Recognition of ribosomal protein bS6 by a nanobody

The surface in question was a run of beta strands and adjoining loops on the small ribosomal subunit protein bS6 of a Nitrospinota bacterium, a mixture of aliphatic, aromatic and charged side chains. The binder was a 121-residue nanobody. All structures and outcomes here came from computation, and none from an assay.

Target sequence: MPKYECVYIVEPEKTEDQVVQITNDLKAFVEKEGGTVEHIEQWGKKKNAYTIGKSRYGYYTLMHYTVTGPTVAKIERNLNLNESVLKFITVNHNPQTLLRPSSEVPSTYGNKEGGGGRY

Starting nanobody: QVQLVESGGGLVQAGGSLRLSCAASGFTDGLLILHWYRQAPGKEREWVAAIEDDGGSTHYADSVKGRFTISRDNAKNTVYLQMNSLKPEDTAVYYCNVLNFGLGGPASSYWGQGTQVTVSA

Predicted complex (target, then binder):
């Protein structure tokens, strides 16, 4: 079962307890879908290099999980529907394009501004 | 085009040190998170370390914490992995990965070709 990394950014107006709850809810969703959450890091409130939405700040969380490929789409839909999540990106740990960096790599991306684009 | 080139791998005795480099080019925008991953023969690729684009906040997998240090030279657009107290289980191909959270557009991810690290007993 493939391993993935998701980094997601939560709006800065949330409390740390709310950020943890968002993470726990996402973990529960992954497990409900038959996946395993293998690692979580709460990176805390960080200044973005550029403005996301109305803020140069956000709470960064890194999550590693093992799911089937179709389940990634469900996880990303969950993140897209969460109004507190500003942005996220999902990366397959074992990409097929070791010699070829590009948006053609089969990985999943989320962008709250771009709708449900996949690459 | 975005390119990532790893270097600095080699053969080293257990207890030794190596420094890996990842030269990044072709990036035009975005918030970047830079990673090192590794893949041992017959195993799945695993995350090793990350450095954020916020002034150098760093994060490590438990298996390397205290032994490895990730760093970044923004002027050279290069990420380093200083590996100390190397063990045979650190033997792997080490990959550089960049996450780019693109300004207003889709996020993207890029991988280098890898550099071999071999730690002999």
């Amino acid at each position: 079962m493939p391993k993935y990394e998701c980094v997601y950014i939560v709006e800065p107006e949330k409390t740390e307890d709310q950020v943890v709850q968002i993470t726990n809810d996402l973990k529960a969703f992954v497990e409900k879908e038959g996946g395993t959450v293998e690692h979580i890091e709460q990176w805390g409130k960080k200044k973005n290099a550029y403005t996301i939405g109305k803020s140069r700040y956000g709470y960064y969380t890194l999550m590693h999980y093992t799911v089937t490929g179709p389940t990634v789409a469900k996880i990303e839909r969950n993140l897209n529907l969460n109004e507190s999540v500003l942005k996220f990106i999902t990366v397959n740990h074992n990409p097929q394009t070791l010699l070829r960096p590009s948006s053609e790599v089969p990985s999943t991306y989320g962008n709250k501004e771009g709708g449900g684009g996949r690459y | 085009q975005v390119q990532l080139v790893e270097s600095g791998g080699g053969l080293v005795q257990a207890g030794g040190s190596l420094r890996l480099s990842c030269a990044a080019s072709g990036f035009t925008d975005g918030l970047l998170i830079l990673h090192w991953y590794r893949q041992a023969p017959g195993k799945e690729r695993e995350w090793v370390a990350a450095i954020e684009d916020d002034g150098g906040s760093t994060h490590y997998a438990d298996s390397v914490k205290g032994r490895f240090t990730i760093s970044r030279d923004n002027a050279k657009n290069t990420v380093y992995l200083q590996m100390n107290s190397l063990k045979p289980e650190d033997t792997a191909v080490y990959y550089c990965n960049v996450l780019n959270f693109g300004l207003g557009g889709p996020a993207s991810s890029y991988w280098g070709q890898g550099t071999q690290v071999t730690v002999s007993a």

Residues are numbered sequentially along each chain, without an antibody numbering scheme, and belong to the binder unless marked as the target's. The starting design, which could not be docked reliably, served as the first lead.

With N100D and L103R in CDR3, the binder was predicted to bind the target more tightly. A defined complex emerged, in which R103 lay against target Y50 and D100 grazed target I89. Arginine can rest its flat, charged tip on an aromatic ring, which may have helped, although the two swaps were not separated. This mutant became the current lead.

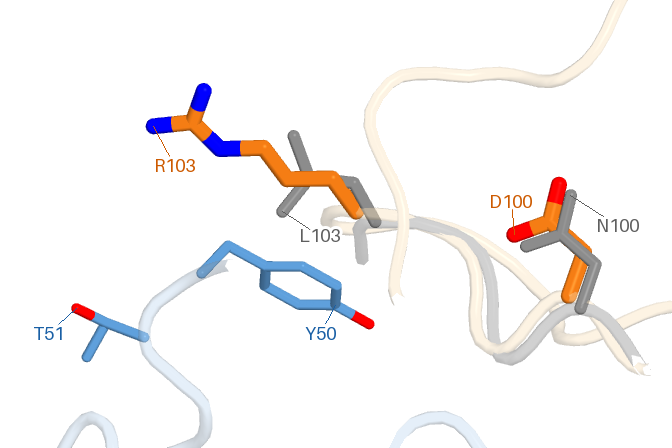
L103R and N100D near target Y50 and T51, with old side chains in gray, new ones in orange and target residues in blue. Here and below, any dashes link polar atoms that lie close in one sampled model; only those that persist from model to model count as bonds in the text.

When the binder carried G30Y in CDR1 with R103L and G104M in CDR3, its predicted affinity fell. No reliable pose remained. G30 had only brushed target A49 and Y50, and G104 had no stable partner. Giving up the arginine on target Y50 was one plausible cause, and enlarging two glycines was another.

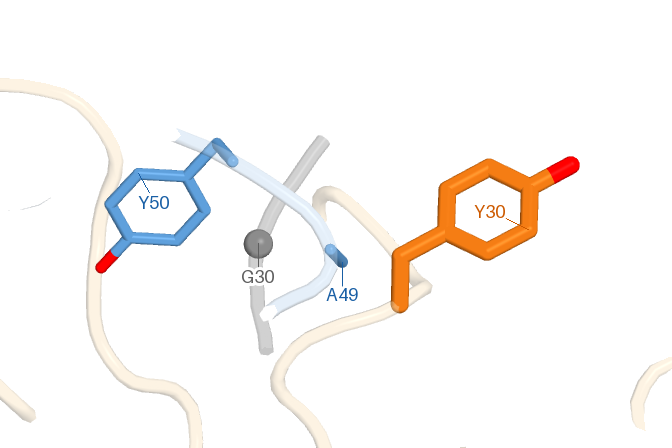
G30Y beside target A49 and Y50, with the mutant laid onto the earlier pose.

The combination of D53E in CDR2 with R103K and G105Y greatly weakened the modelled interaction. The complex again became uncertain. D53 and G105 had made glancing contacts with target A49 and K87, respectively. Lysine kept the charge at 103, so charge alone could not preserve binding in this setting, though the bulky tyrosine might equally have been responsible.

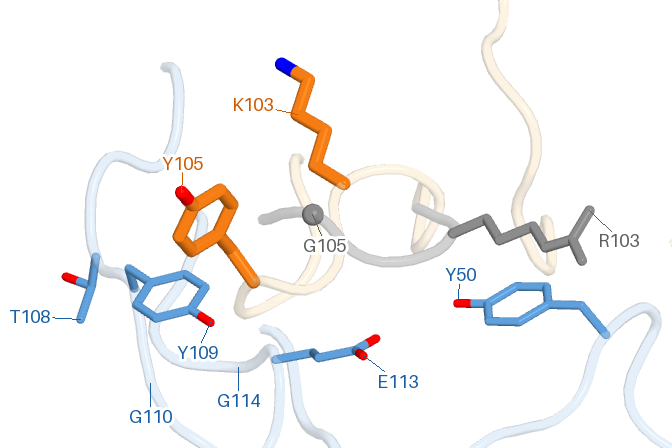
G105Y and R103K near target Y50, Y109 and E113, with the mutant laid onto the earlier pose.

Relative to the current lead, I33F in CDR1 and F101Y in CDR3 seemed to strongly disfavor the computed complex. I33 had rested on target W43, and F101 among target V7, I9, K87, F88 and I89. The mutant had no dependable pose. Both swaps enlarged a packed side chain, and the tyrosine hydroxyl may have been ill suited to a largely nonpolar site.

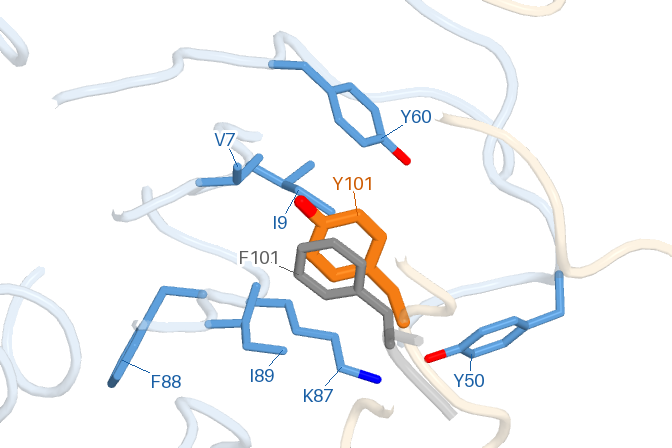
F101Y among target V7, I9, Y50, Y60, K87, F88 and I89.

With E52F in CDR2 and F101M and A107G in CDR3, the binder appeared in the model to bind far more tightly. F52 gave up the glutamate's salt bridge to target K46 and packed against target W43, K46 and Y60, an aromatic neighborhood suited to a ring. Flexible M101 reached the same five residues as the phenylalanine, though it lost a backbone hydrogen bond to target Y50. G107 exchanged packing on target I89 for a main-chain hydrogen bond with target S107.

Around them, H35 and W47 settled onto target W43 and E44 formed a salt bridge with target K3, while a few other contacts lapsed. The gain could not be assigned to one swap, and all three passed into the current lead.

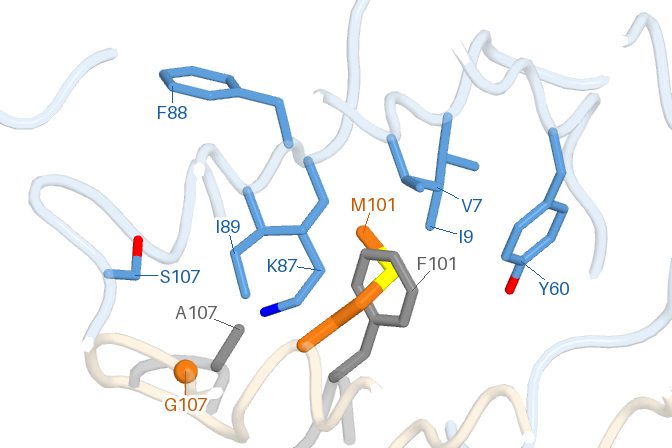
F101M and A107G with target V7, I9, K87, I89 and S107.

Once the binder carried D54E in CDR2 and S108R in CDR3, its expected affinity rose. The longer E54 packed against target A49, where the aspartate had only skimmed target K46 and K47. R108 turned the serine's hydrogen bond with target E104 into a salt bridge, a natural match for an acidic partner. Two backbone hydrogen bonds from CDR3 were lost, but W47 gained contact with target H39. Both swaps joined the current lead.

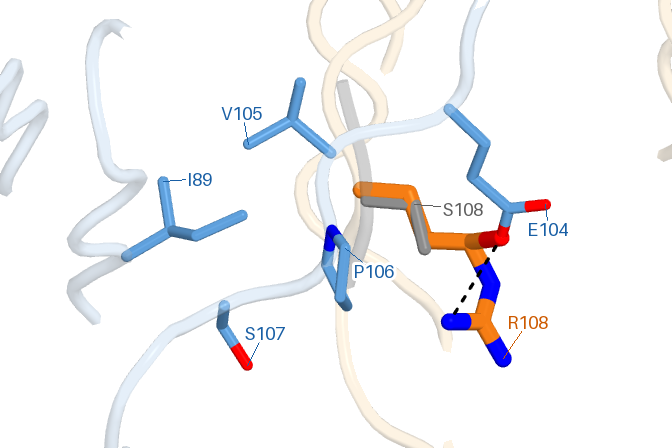
S108R beside target I89, E104, V105, P106 and S107.

The swaps D53A, G102P and G104S left the predicted interaction essentially alone. Neither A53 nor S104 had a steady partner. P102 kept the backbone hydrogen bond to target Y50 and added one to target K87, while M101 slipped away from target V7 and I9. Gains and losses may have cancelled, and the current lead stayed in place.

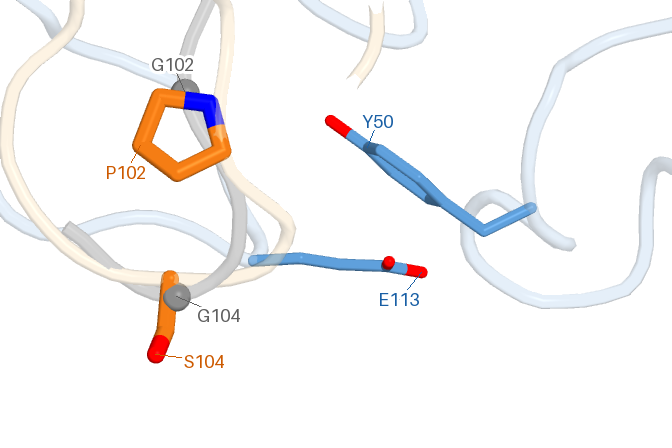
G102P and G104S near target Y50 and E113.

Against the current lead, D100V with G104S seemed to disfavor the modelled complex. V100 grazed target I89 just as the aspartate had, and a backbone hydrogen bond to target K87 passed from M101 to G102. These contacts did not explain the loss. Since G104S had just been tolerated in another mutant, suspicion fell on D100V.

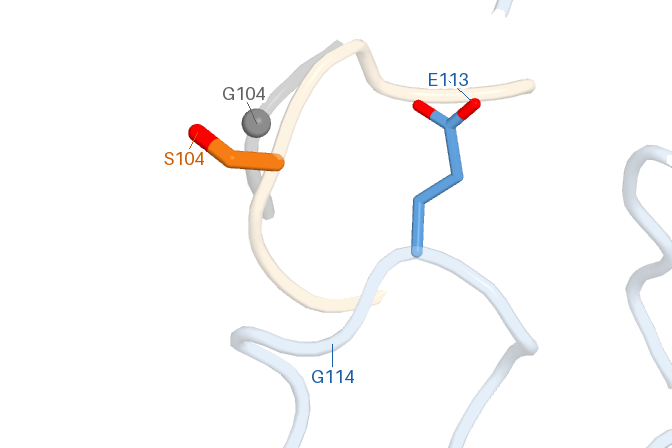
G104S near target E113 and G114.

With L31V in CDR1 and G104S, the binder was predicted to bind about as tightly as before. The shorter valine still packed against target Y50 and Y60, so either aliphatic residue seemed adequate there. The hydrogen bond to target K87 again moved to G102, this time without evident cost, which further implicated D100V in the preceding mutant. The current lead was retained.

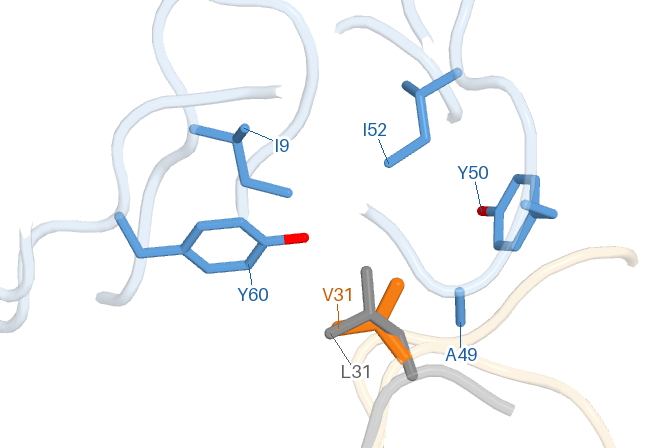
L31V among target I9, A49, Y50, I52 and Y60.

When the binder carried G30L and the CDR3 swap S109D, its computed affinity fell sharply. L30 made no more of target A49 than glycine had. D109 still touched target V91, but bonded to target S102 in place of the serine's main-chain pairing with target V105. The binder shifted, and W111 lost its own backbone bond to target S103. The aspartate may have pulled this strand-like pairing out of register.

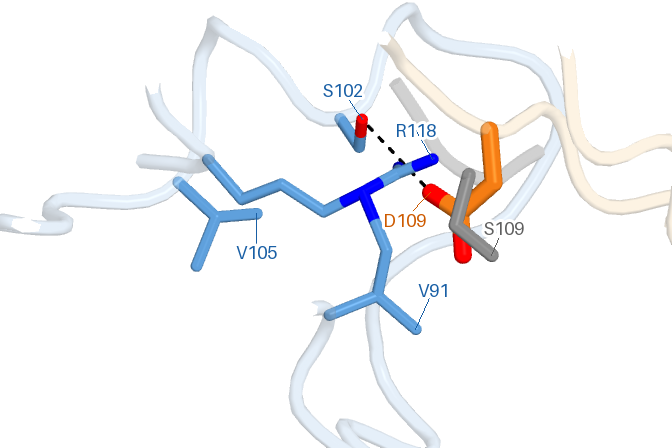
S109D near target V91, S102, V105 and R118.

The pair F52Y and R103G greatly weakened the predicted interaction. Y52 hydrogen-bonded to the backbone of target K47 but left target W43, as did H35 when the binder moved. G103 gained a backbone bond to target K87 but had no side chain to lay on target Y50. New polar contacts apparently failed to repay the lost aromatic packing.

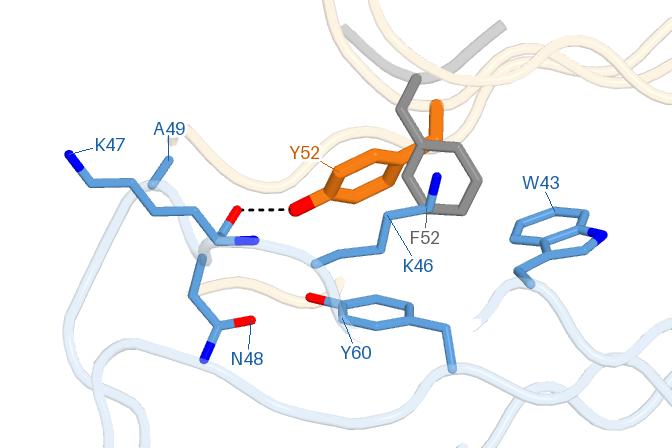
F52Y with target W43, K46, K47 and Y60.

Compared with the current lead, P106G and S109G seemed to disfavor complex formation in the model. Position 106 remained peripheral, whereas G109 scarcely reached target V91 and no longer paired with the backbone of target V105. Two added glycines may also have made CDR3 more costly to order.

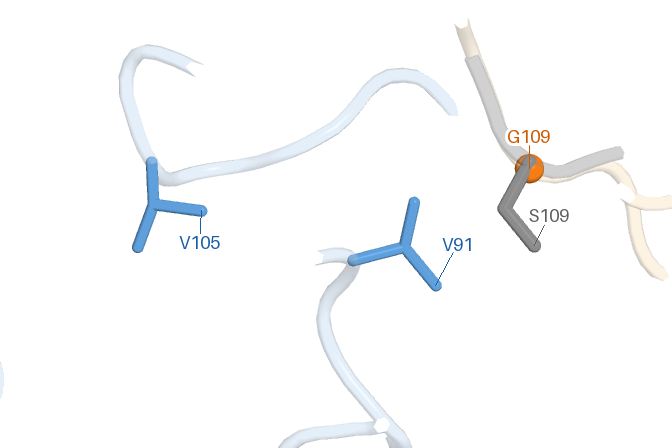
S109G beside target V91 and V105.

With F52R and R108G, the binder was expected to bind far less tightly. R52 stayed on target W43 and formed a salt bridge with target E41, but abandoned target K46 and Y60. G108 forfeited the salt bridge to target E104. In the displaced complex, L31 also lost target Y50 and Y60, so the new ion pair came with a broad loss of packing.

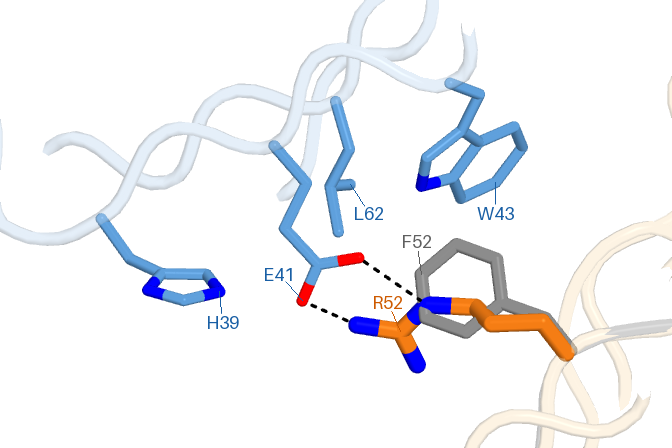
F52R near target H39, E41, W43 and L62, with the old binder laid onto the new pose.

With the CDR3 swaps L99F and G107R in place, the binder's predicted affinity dropped steeply. F99 kept the leucine's contacts with target V7, I89 and V91 and also reached target E5. R107 lost the main-chain bond to target S107 and, although it bonded to the backbone of target F88, brought its positive charge close to target K87. The pairing of S109 with target V105 also disappeared. Repulsion and crowding were both plausible causes.

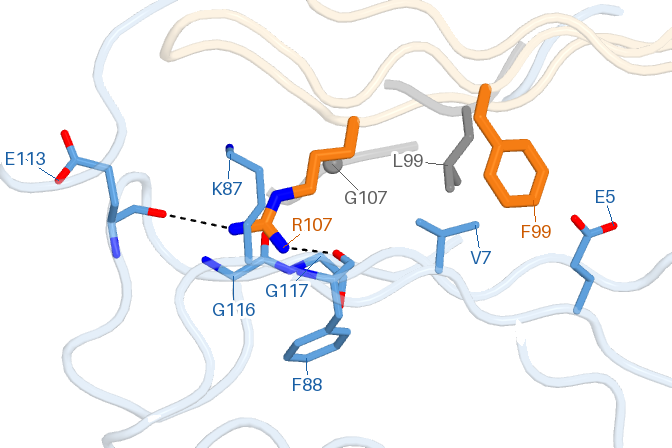
G107R and L99F near target E5, V7, K87 and F88.

Together, I33E, G107R and S109P severely weakened the modelled interaction. No trustworthy pose was found. Glutamate put a charge where isoleucine had met target W43, arginine again replaced the compact G107, and proline removed the amide hydrogen from a residue that had paired with target V105. Any of these could have sufficed.

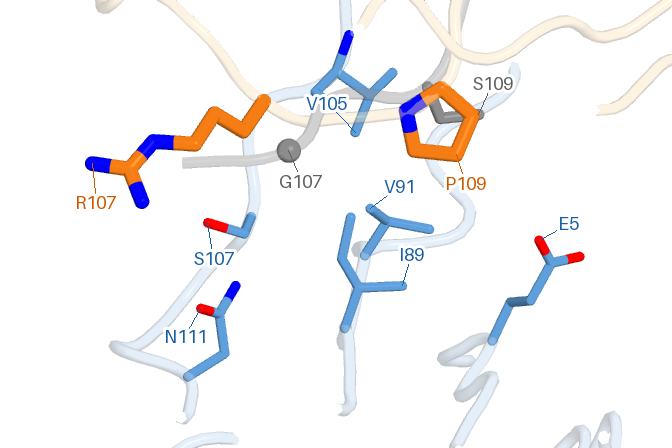
G107R and S109P near target I89, V91, V105 and S107, with the mutant laid onto the earlier pose.

Relative to the current lead, F52L, M101F and G102T seemed to strongly disfavor the predicted complex. L52 and F101 packed on the same target residues as their predecessors, and T102 kept the backbone bond to target Y50, so local contacts explained little. The binder nevertheless shifted, parting H35 from target W43 and Y37 from target H64. Shape may have mattered here as well as nonpolar character.

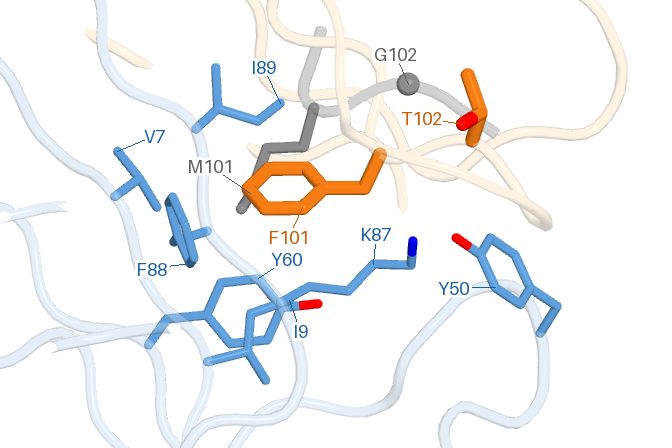
M101F and G102T among target V7, I9, Y50, K87, F88 and I89.

With E54F and S109N, the binder was computed to bind far less tightly. It could no longer be placed with confidence. E54 had packed on target A49, and S109 on target V91. Every replacement of S109 had now occurred in a poorer mutant, although always alongside other swaps.

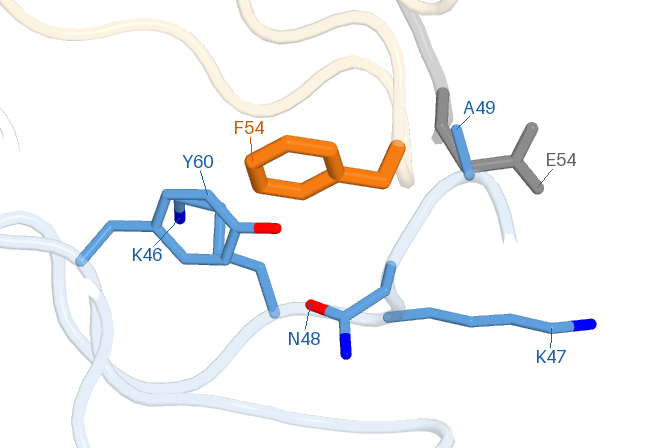
E54F near target K46, K47, N48, A49 and Y60, with the mutant laid onto the earlier pose.

The best design was therefore the lead carrying E52F, D54E, N100D, F101M, L103R, A107G and S108R. It had a confidently modelled interface and was predicted to bind far better than the starting nanobody.

Final nanobody: QVQLVESGGGLVQAGGSLRLSCAASGFTDGLLILHWYRQAPGKEREWVAAIFDEGGSTHYADSVKGRFTISRDNAKNTVYLQMNSLKPEDTAVYYCNVLDMGRGGPGRSYWGQGTQVTVSA

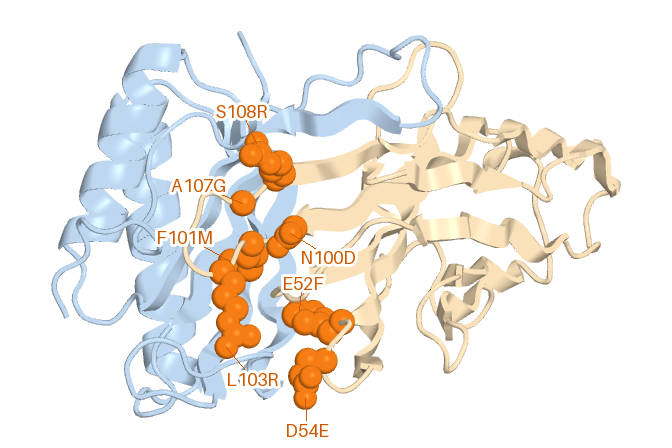
The final complex, with the target in pale blue, the binder in pale orange and side chains that differ from the start as orange spheres.

The predictions favored a binder that covered two largely nonpolar patches. Around target W43 and Y60, they favored phenylalanine at 52, supported by I33, H35 and W47, with leucine or valine at 31. Over target V7, I9, I89 and V91, they favored the aliphatic L99 and flexible M101. Arginines suited the edges, at 103 against target Y50 and at 108 opposite target E104, and aspartate was preferred at 100 for no clear structural reason. G107, S109 and W111 paired through their backbones with target S107, V105 and S103, which seemed to call for glycine at 107 and serine at 109.

Positions 53 and 104 tolerated small replacements. With the caution that swaps always came in groups, the predictions argued against a bulky positive side chain at 107 near target K87, against disturbing the backbone pairing of CDR3, and against trading aromatic packing for an isolated hydrogen bond or salt bridge.